Engineer: The target is the probable GTP-binding protein EngB from Legionella pneumophila: MPINLYSKAVFLKSAARVNQLPEDSGYEVAFAGRSNAGKSSALNCLTNNKNLARTSKTPGRTQLINLFSLDEQRRLVDLPGYGYAKVAMEVKLEWQKNLAHYLEARQCLRGLILLMDVRHPLKDLDQILVNWALHRELPVHILLTKADKLSRSEVKNAVLKVRQYYELAEHLVSVQAFSSVKKDGVEELISLLDRWYEWN

The starting minibinder is: SRVRRLSFRAFYLGGAYKHALTFGSYRGKTKDEIKREIKEIFDDLLDDPDFTDRDARLFERMMARYKDELPDLLEDFGRRLRRHRRRR

A model of the two together, with the target as the first chain:
Amino acid sequence: MPINLYSKAVFLKSAARVNQLPEDSGYEVAFAGRSNAGKSSALNCLTNNKNLARTSKTPGRTQLINLFSLDEQRRLVDLPGYGYAKVAMEVKLEWQKNLAHYLEARQCLRGLILLMDVRHPLKDLDQILVNWALHRELPVHILLTKADKLSRSEVKNAVLKVRQYYELAEHLVSVQAFSSVKKDGVEELISLLDRWYEWN
Amino acid sequence: SRVRRLSFRAFYLGGAYKHALTFGSYRGKTKDEIKREIKEIFDDLLDDPDFTDRDARLFERMMARYKDELPDLLEDFGRRLRRHRRRR
């Protein structure tokens, strides 16, 4: 049985801005995605810890960066979801500024896990996020979520199409299917995270 | 390789151009500045003796995602590429 080091995740703090983050040292991996991409379910599945949802959030008010400690040097970073065009333009611009600043400036950040619904991948904001990561050559691992909603061959085809979409960036971008419902793809994700976090 | 690095950079700049169209700029560069950089890479690729037909097919396929944002530049590149292919 593989050891799941991510079950150690405990809430550390929330930050509205980059200057509120802990010291820029150690290892961080960030999780991002559209609000409906299943990020909360994937994080709960990965950590086997439904208590991650206990952090006090006020829906629709402030989008916070939530940090979870894995050990003294390692943090799991839950970036605010991005969503529908109905939010005010000022909120969209602030989101972009904060996220771009985090992805560009945060030196302890070792990779980005980007969630996309397998049925509707590669939305414009998804691609913008990937482009920001590519700027500083940050590894990106795409989780095509809700894979249980499609046939096995449809999932395989979707993975291949997204992988081909980033073929010129294949040195930085990797892709897998994921289902929190069936717990499919969890071991592959853990193996990648183990490498990014450099566990001894 | 040089061809791979140039191809990747043009692909990345296409994404930057798309961002600049939506938000006014990308990391301090205007859309016109980014477009000029892409055009320079196109020139460099067409002049590179290591830019094979296989490299060109991959590159055109990858850049096609920006056809709505950069239609004239991509069409011009395609015409120039087909000219180069005929001479080989």

Analyst: All structures and outcomes here are computed predictions, and none has been measured experimentally.

Engineer: What does p.Tyr12Gln do in the binder's first helix?

Analyst: Predicted affinity falls, so the parent sequence stays. Binder Tyr12 rests against target Asn131 and His135 and hydrogen-bonds to the latter. Glutamine still touches His135 and forms backbone hydrogen bonds there and at target Leu134, but loses Asn131. Those bonds apparently cannot replace the broad surface of a ring.

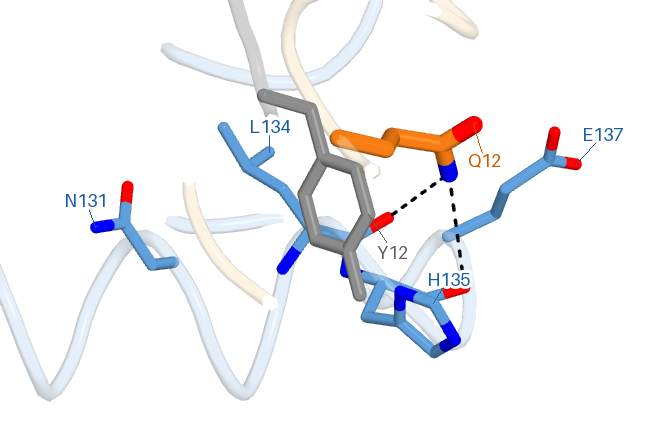
The p.Tyr12Gln edit near target Asn131, Leu134 and His135, with the old side chain gray, the new one orange and target residues blue. Here and below, any dashes link polar atoms that lie close in one sampled model; the discussion ignores those that don't recur across predictions.

Engineer: What about p.Phe11Leu/p.Thr22Glu/p.Asp55Gln, across helices 1 and 3?

Analyst: This is a better predicted binder and becomes the parent sequence. Binder Phe11 contacts target Tyr166 and Leu168, whereas the smaller leucine only grazes Asn131. Binder positions 22 and 55 previously lack steady partners; now Glu22 brushes target Lys92, and Gln55 meets target Leu168. The whole pose shifts, and no single edit can take the credit.

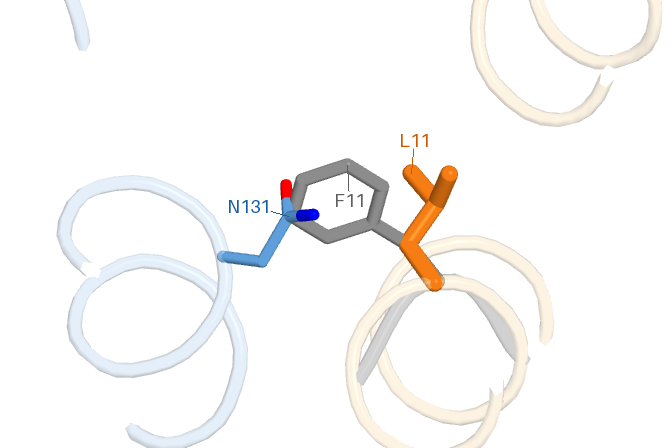
The p.Phe11Leu edit beside target Asn131, with the old binder laid onto the new pose.

Engineer: How does p.Lys18Gln/p.Phe23Asp fare in helix 1?

Analyst: Predicted affinity rises, and both edits carry forward. Binder position 18 gives up a salt bridge to target Asp124. At position 23, phenylalanine touches target Met89 and Leu93; aspartate keeps Leu93 and pairs with the positive Lys97. Binder His19 also gains contact with Leu93 and Lys97. These gains plausibly outweigh the loss, though neither edit is isolated.

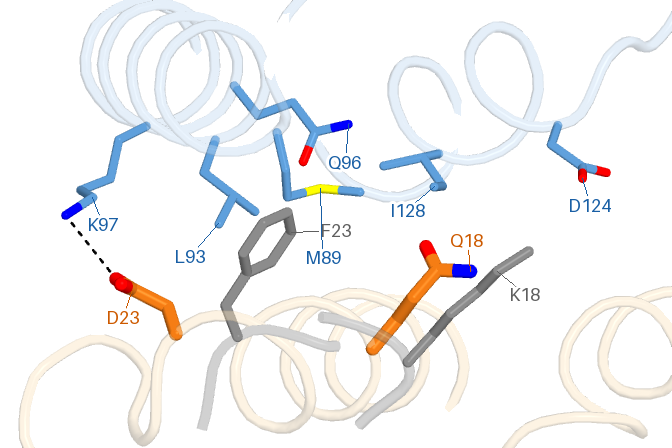
The p.Lys18Gln/p.Phe23Asp edits with target Met89, Leu93, Lys97, Asp124 and Ile128.

Engineer: And p.Arg5Tyr, near the start of that helix?

Analyst: The predicted effect is strongly negative, and the edit is dropped. Binder Arg5 only skims target Glu137, yet with tyrosine the binder cannot be reliably placed. Losing a positive charge near an acid may matter, but so slight a contact does not explain the result.

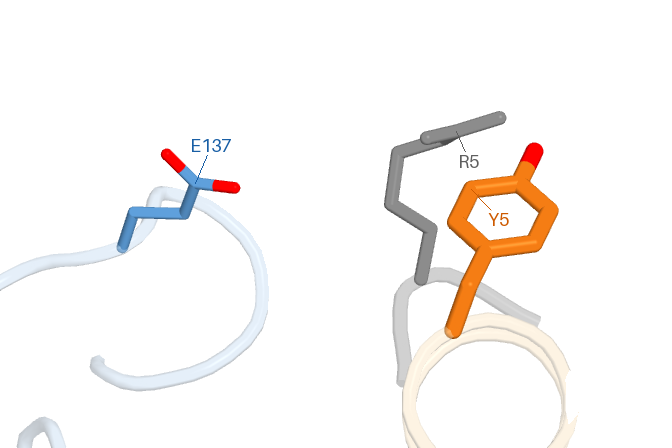
The p.Arg5Tyr edit beside target Glu137.

Engineer: What happens with p.Arg4Leu/p.Tyr12Asn, also in helix 1?

Analyst: Predicted affinity falls sharply, so the parent sequence stands. In it, binder Arg4 hydrogen-bonds to the backbone of target Leu168 and touches His171. Binder Tyr12 hydrogen-bonds to target Glu104 and lies against Trp132 and His135. Asparagine is probably too small to cover that patch, but the variant has no dependable pose, and this round cannot separate the edits.

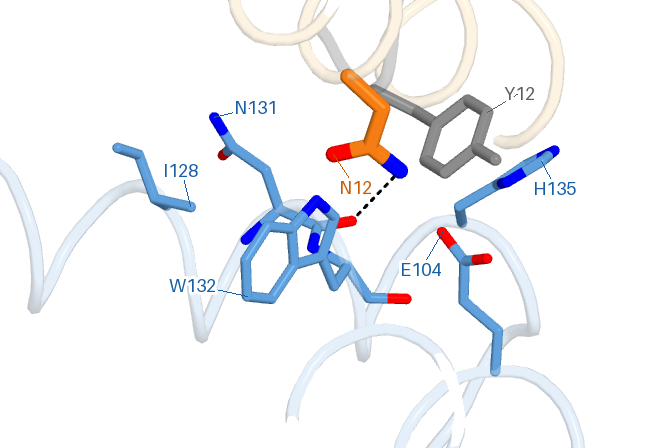
The p.Tyr12Asn edit among target Glu104, Trp132 and His135.

Engineer: In helix 3, what comes of p.Arg54Tyr/p.Arg61Tyr?

Analyst: The pair is expected to hurt badly and is not kept. Binder Arg54 forms a salt bridge with target Glu167, while binder Arg61 hydrogen-bonds to the backbone of target Gln164 and leans on Tyr165. Stiff, neutral rings may suit this surface less than flexible cations, although the variant's placement is too uncertain to show its contacts.

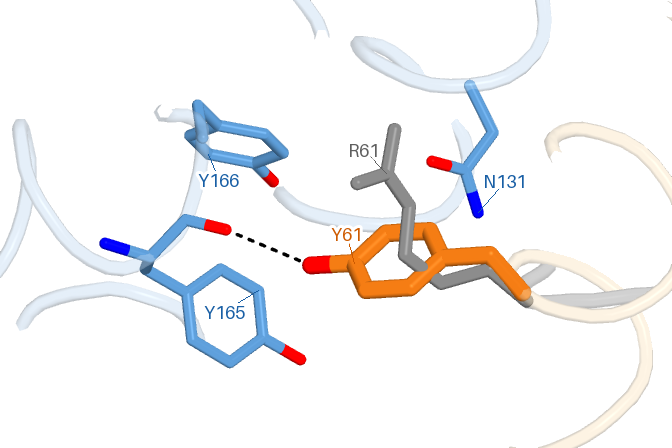
The p.Arg61Tyr edit near target Tyr165 and Tyr166, with the old binder laid onto the new pose.

Engineer: What does p.Leu11Asn/p.His19Tyr/p.Glu22Met do along helix 1?

Analyst: It gives a far poorer predicted binder and is set aside. In the parent sequence, binder Leu11 meets target Asn131, His19 meets target Leu93 and Lys97, and Glu22 also meets Leu93. No trustworthy complex emerges afterward. Added polarity at 11, bulk at 19 or lost charge at 22 could each contribute.

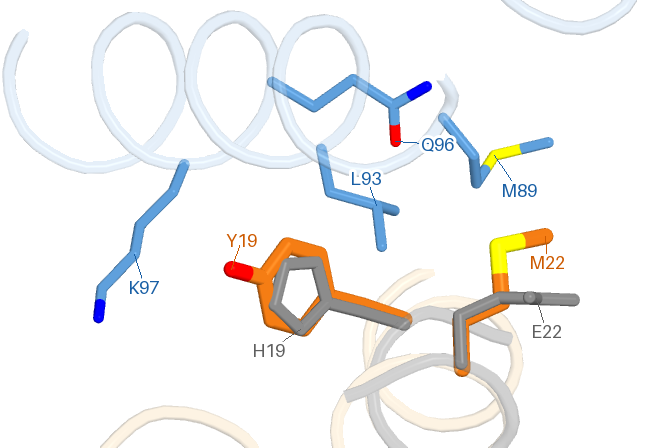
The p.His19Tyr/p.Glu22Met edits with target Met89, Leu93, Gln96 and Lys97.

Engineer: How about p.Leu11Phe, which restores the starting residue?

Analyst: The modelled interface deteriorates severely, so leucine stays. Binder Leu11 sits against target Asn131, and phenylalanine leaves no convincing pose. Since the starting design accommodates Phe11, the likely reason is context: after the pose shift, the ring may no longer have room.

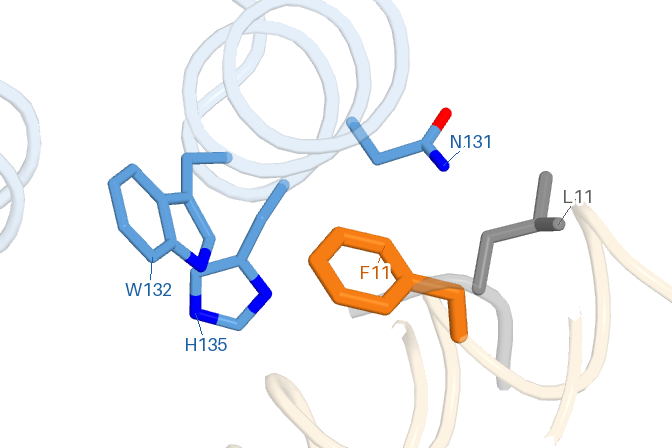
The p.Leu11Phe edit near target Asn131, Trp132 and His135.

Engineer: What is the effect of p.Arg65Ile in helix 3?

Analyst: The predicted effect is positive, and the edit joins the parent sequence. Binder Arg65 contacts target Asp124, Gln127 and Ile128, with a salt bridge to Asp124. Isoleucine touches just Asp124 and Gln127, and binder Arg61 loses its backbone hydrogen bond. Meanwhile, binder His19 gains contact with target Gln96, and binder Arg54 settles against target Glu167. A compact side chain may cost less to hold still, but the contacts alone do not explain the gain.

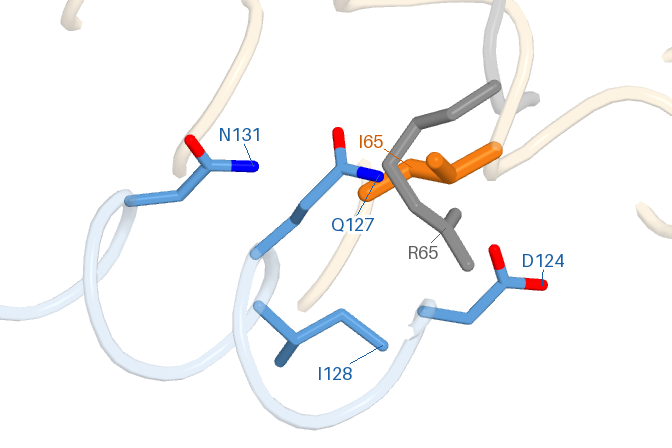
The p.Arg65Ile edit beside target Asp124, Gln127 and Ile128.

Engineer: And p.Arg4Leu on its own?

Analyst: Predicted affinity is about unchanged, and arginine remains. Leucine loses the backbone hydrogen bond and the contact with target His171, but lies against target Leu168. This points to p.Tyr12Asn as the damaging half of the earlier pair, although the parent sequence has since changed.

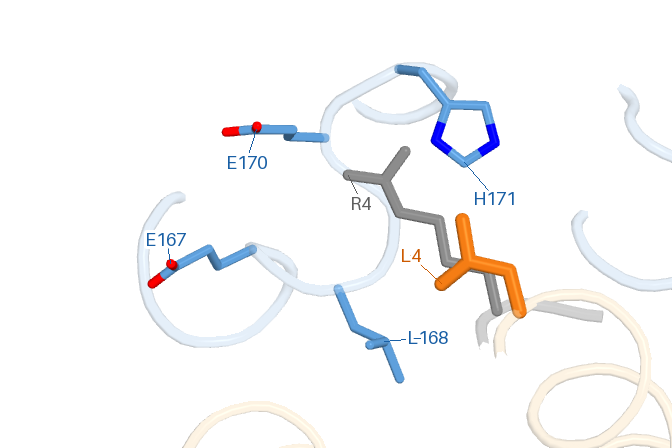
The p.Arg4Leu edit near target Leu168 and His171.

Engineer: What about p.Arg4Asn at the same site?

Analyst: The predicted effect is neutral, leaving the parent sequence as it is. The short amide makes only glancing contact with target Leu168 and His171, while binder Arg5 gains a salt bridge to target Glu137. With charged, nonpolar and polar residues faring alike, binder position 4 appears tolerant.

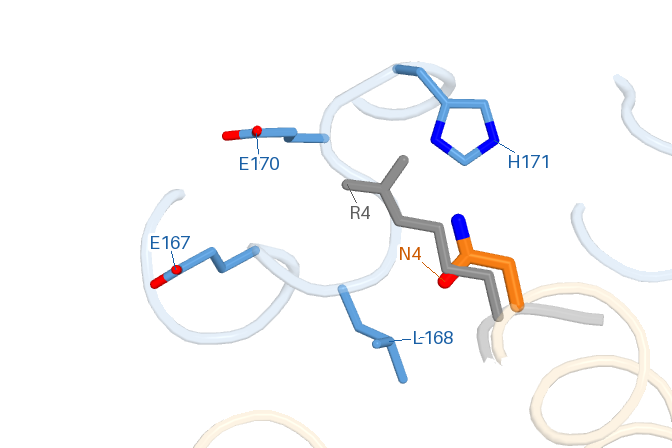
The p.Arg4Asn edit near target Leu168 and His171.

Engineer: Further along helix 1, how does p.His19Ile do?

Analyst: It is expected to help slightly and carries forward. Histidine and isoleucine both contact target Gln96, Lys97 and Trp132. With the partners unchanged, a nonpolar side chain may simply fit better against the tryptophan ring and the hydrocarbon portions of the other two.

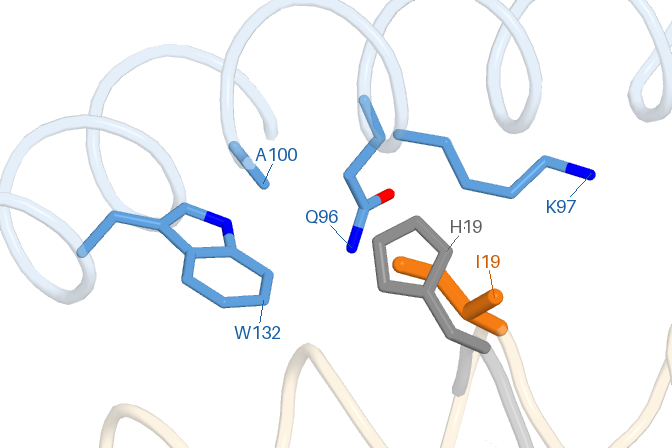
The p.His19Ile edit among target Gln96, Lys97 and Trp132.

Engineer: What follows from p.Asp23Glu, one helical turn away?

Analyst: Predicted affinity holds about level, so aspartate stays. Both acids form a salt bridge with target Lys97. The longer glutamate adds packing against target Leu93 and Lys97 but approaches the negative Glu94, and binder Arg9 loses its hydrogen bond to target His135. Gains and costs may cancel.

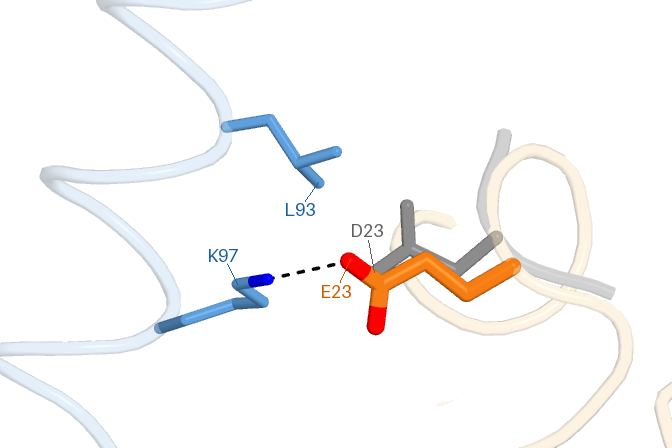
The p.Asp23Glu edit beside target Leu93 and Lys97.

Engineer: And p.Arg54Ile in helix 3?

Analyst: It is expected neither to help nor to hurt, and is not adopted. Binder Arg54 pairs with target Glu167, whereas isoleucine finds no lasting partner; elsewhere, binder Tyr26 gains contact with target His101. The bridge seems dispensable, so the earlier double-tyrosine result may reflect the edit at 61, a ring at 54, or both.

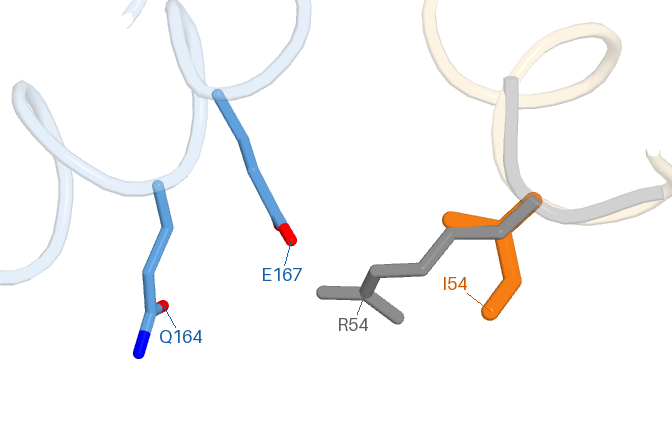
The p.Arg54Ile edit near target Gln164 and Glu167.

Engineer: Which design ranks highest overall?

Analyst: The one carrying p.Phe11Leu/p.Lys18Gln/p.His19Ile/p.Thr22Glu/p.Phe23Asp/p.Asp55Gln/p.Arg65Ile. It is a far better predicted binder than the start, with a confidently modelled interface: SRVRRLSFRALYLGGAYQIALEDGSYRGKTKDEIKREIKEIFDDLLDDPDFTDRQARLFERMMAIYKDELPDLLEDFGRRLRRHRRRR

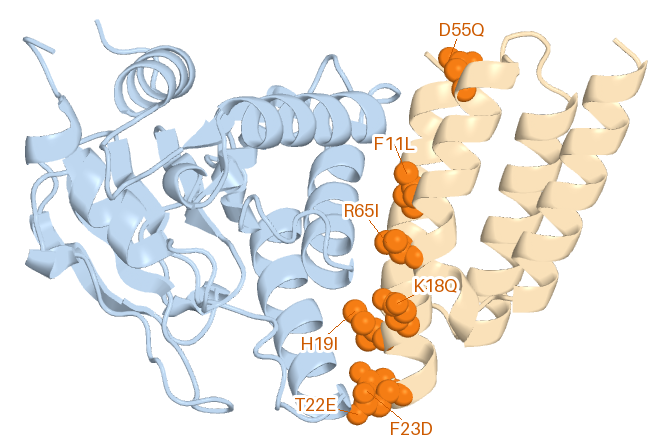
The final complex, with the target pale blue, the binder pale orange and side chains that differ from the start as orange spheres.

Engineer: What does this target want from a binder?

Analyst: On the binder's first helix, the predictions favor tyrosine at 12 against target Glu104, Trp132 and His135, and medium-sized aliphatic residues at 11 and 19, facing target Asn131 and Trp132 respectively. They also favor keeping Arg5 and, on evidence from a paired edit, an acid at 23 opposite target Lys97. On helix 3, they prefer isoleucine to arginine at 65.

Binder Phe8, Leu58 and Met62 supply nonpolar contacts along the target's Tyr165 to His171 stretch, and binder Tyr26 and Arg27 engage target Glu104, though none of these is varied. Binder positions 4 and 54 tolerate some change. The predictions argue against small amides at 12, tyrosine at 5, phenylalanine at 11 in the shifted pose, and tyrosines at 54 and 61 together.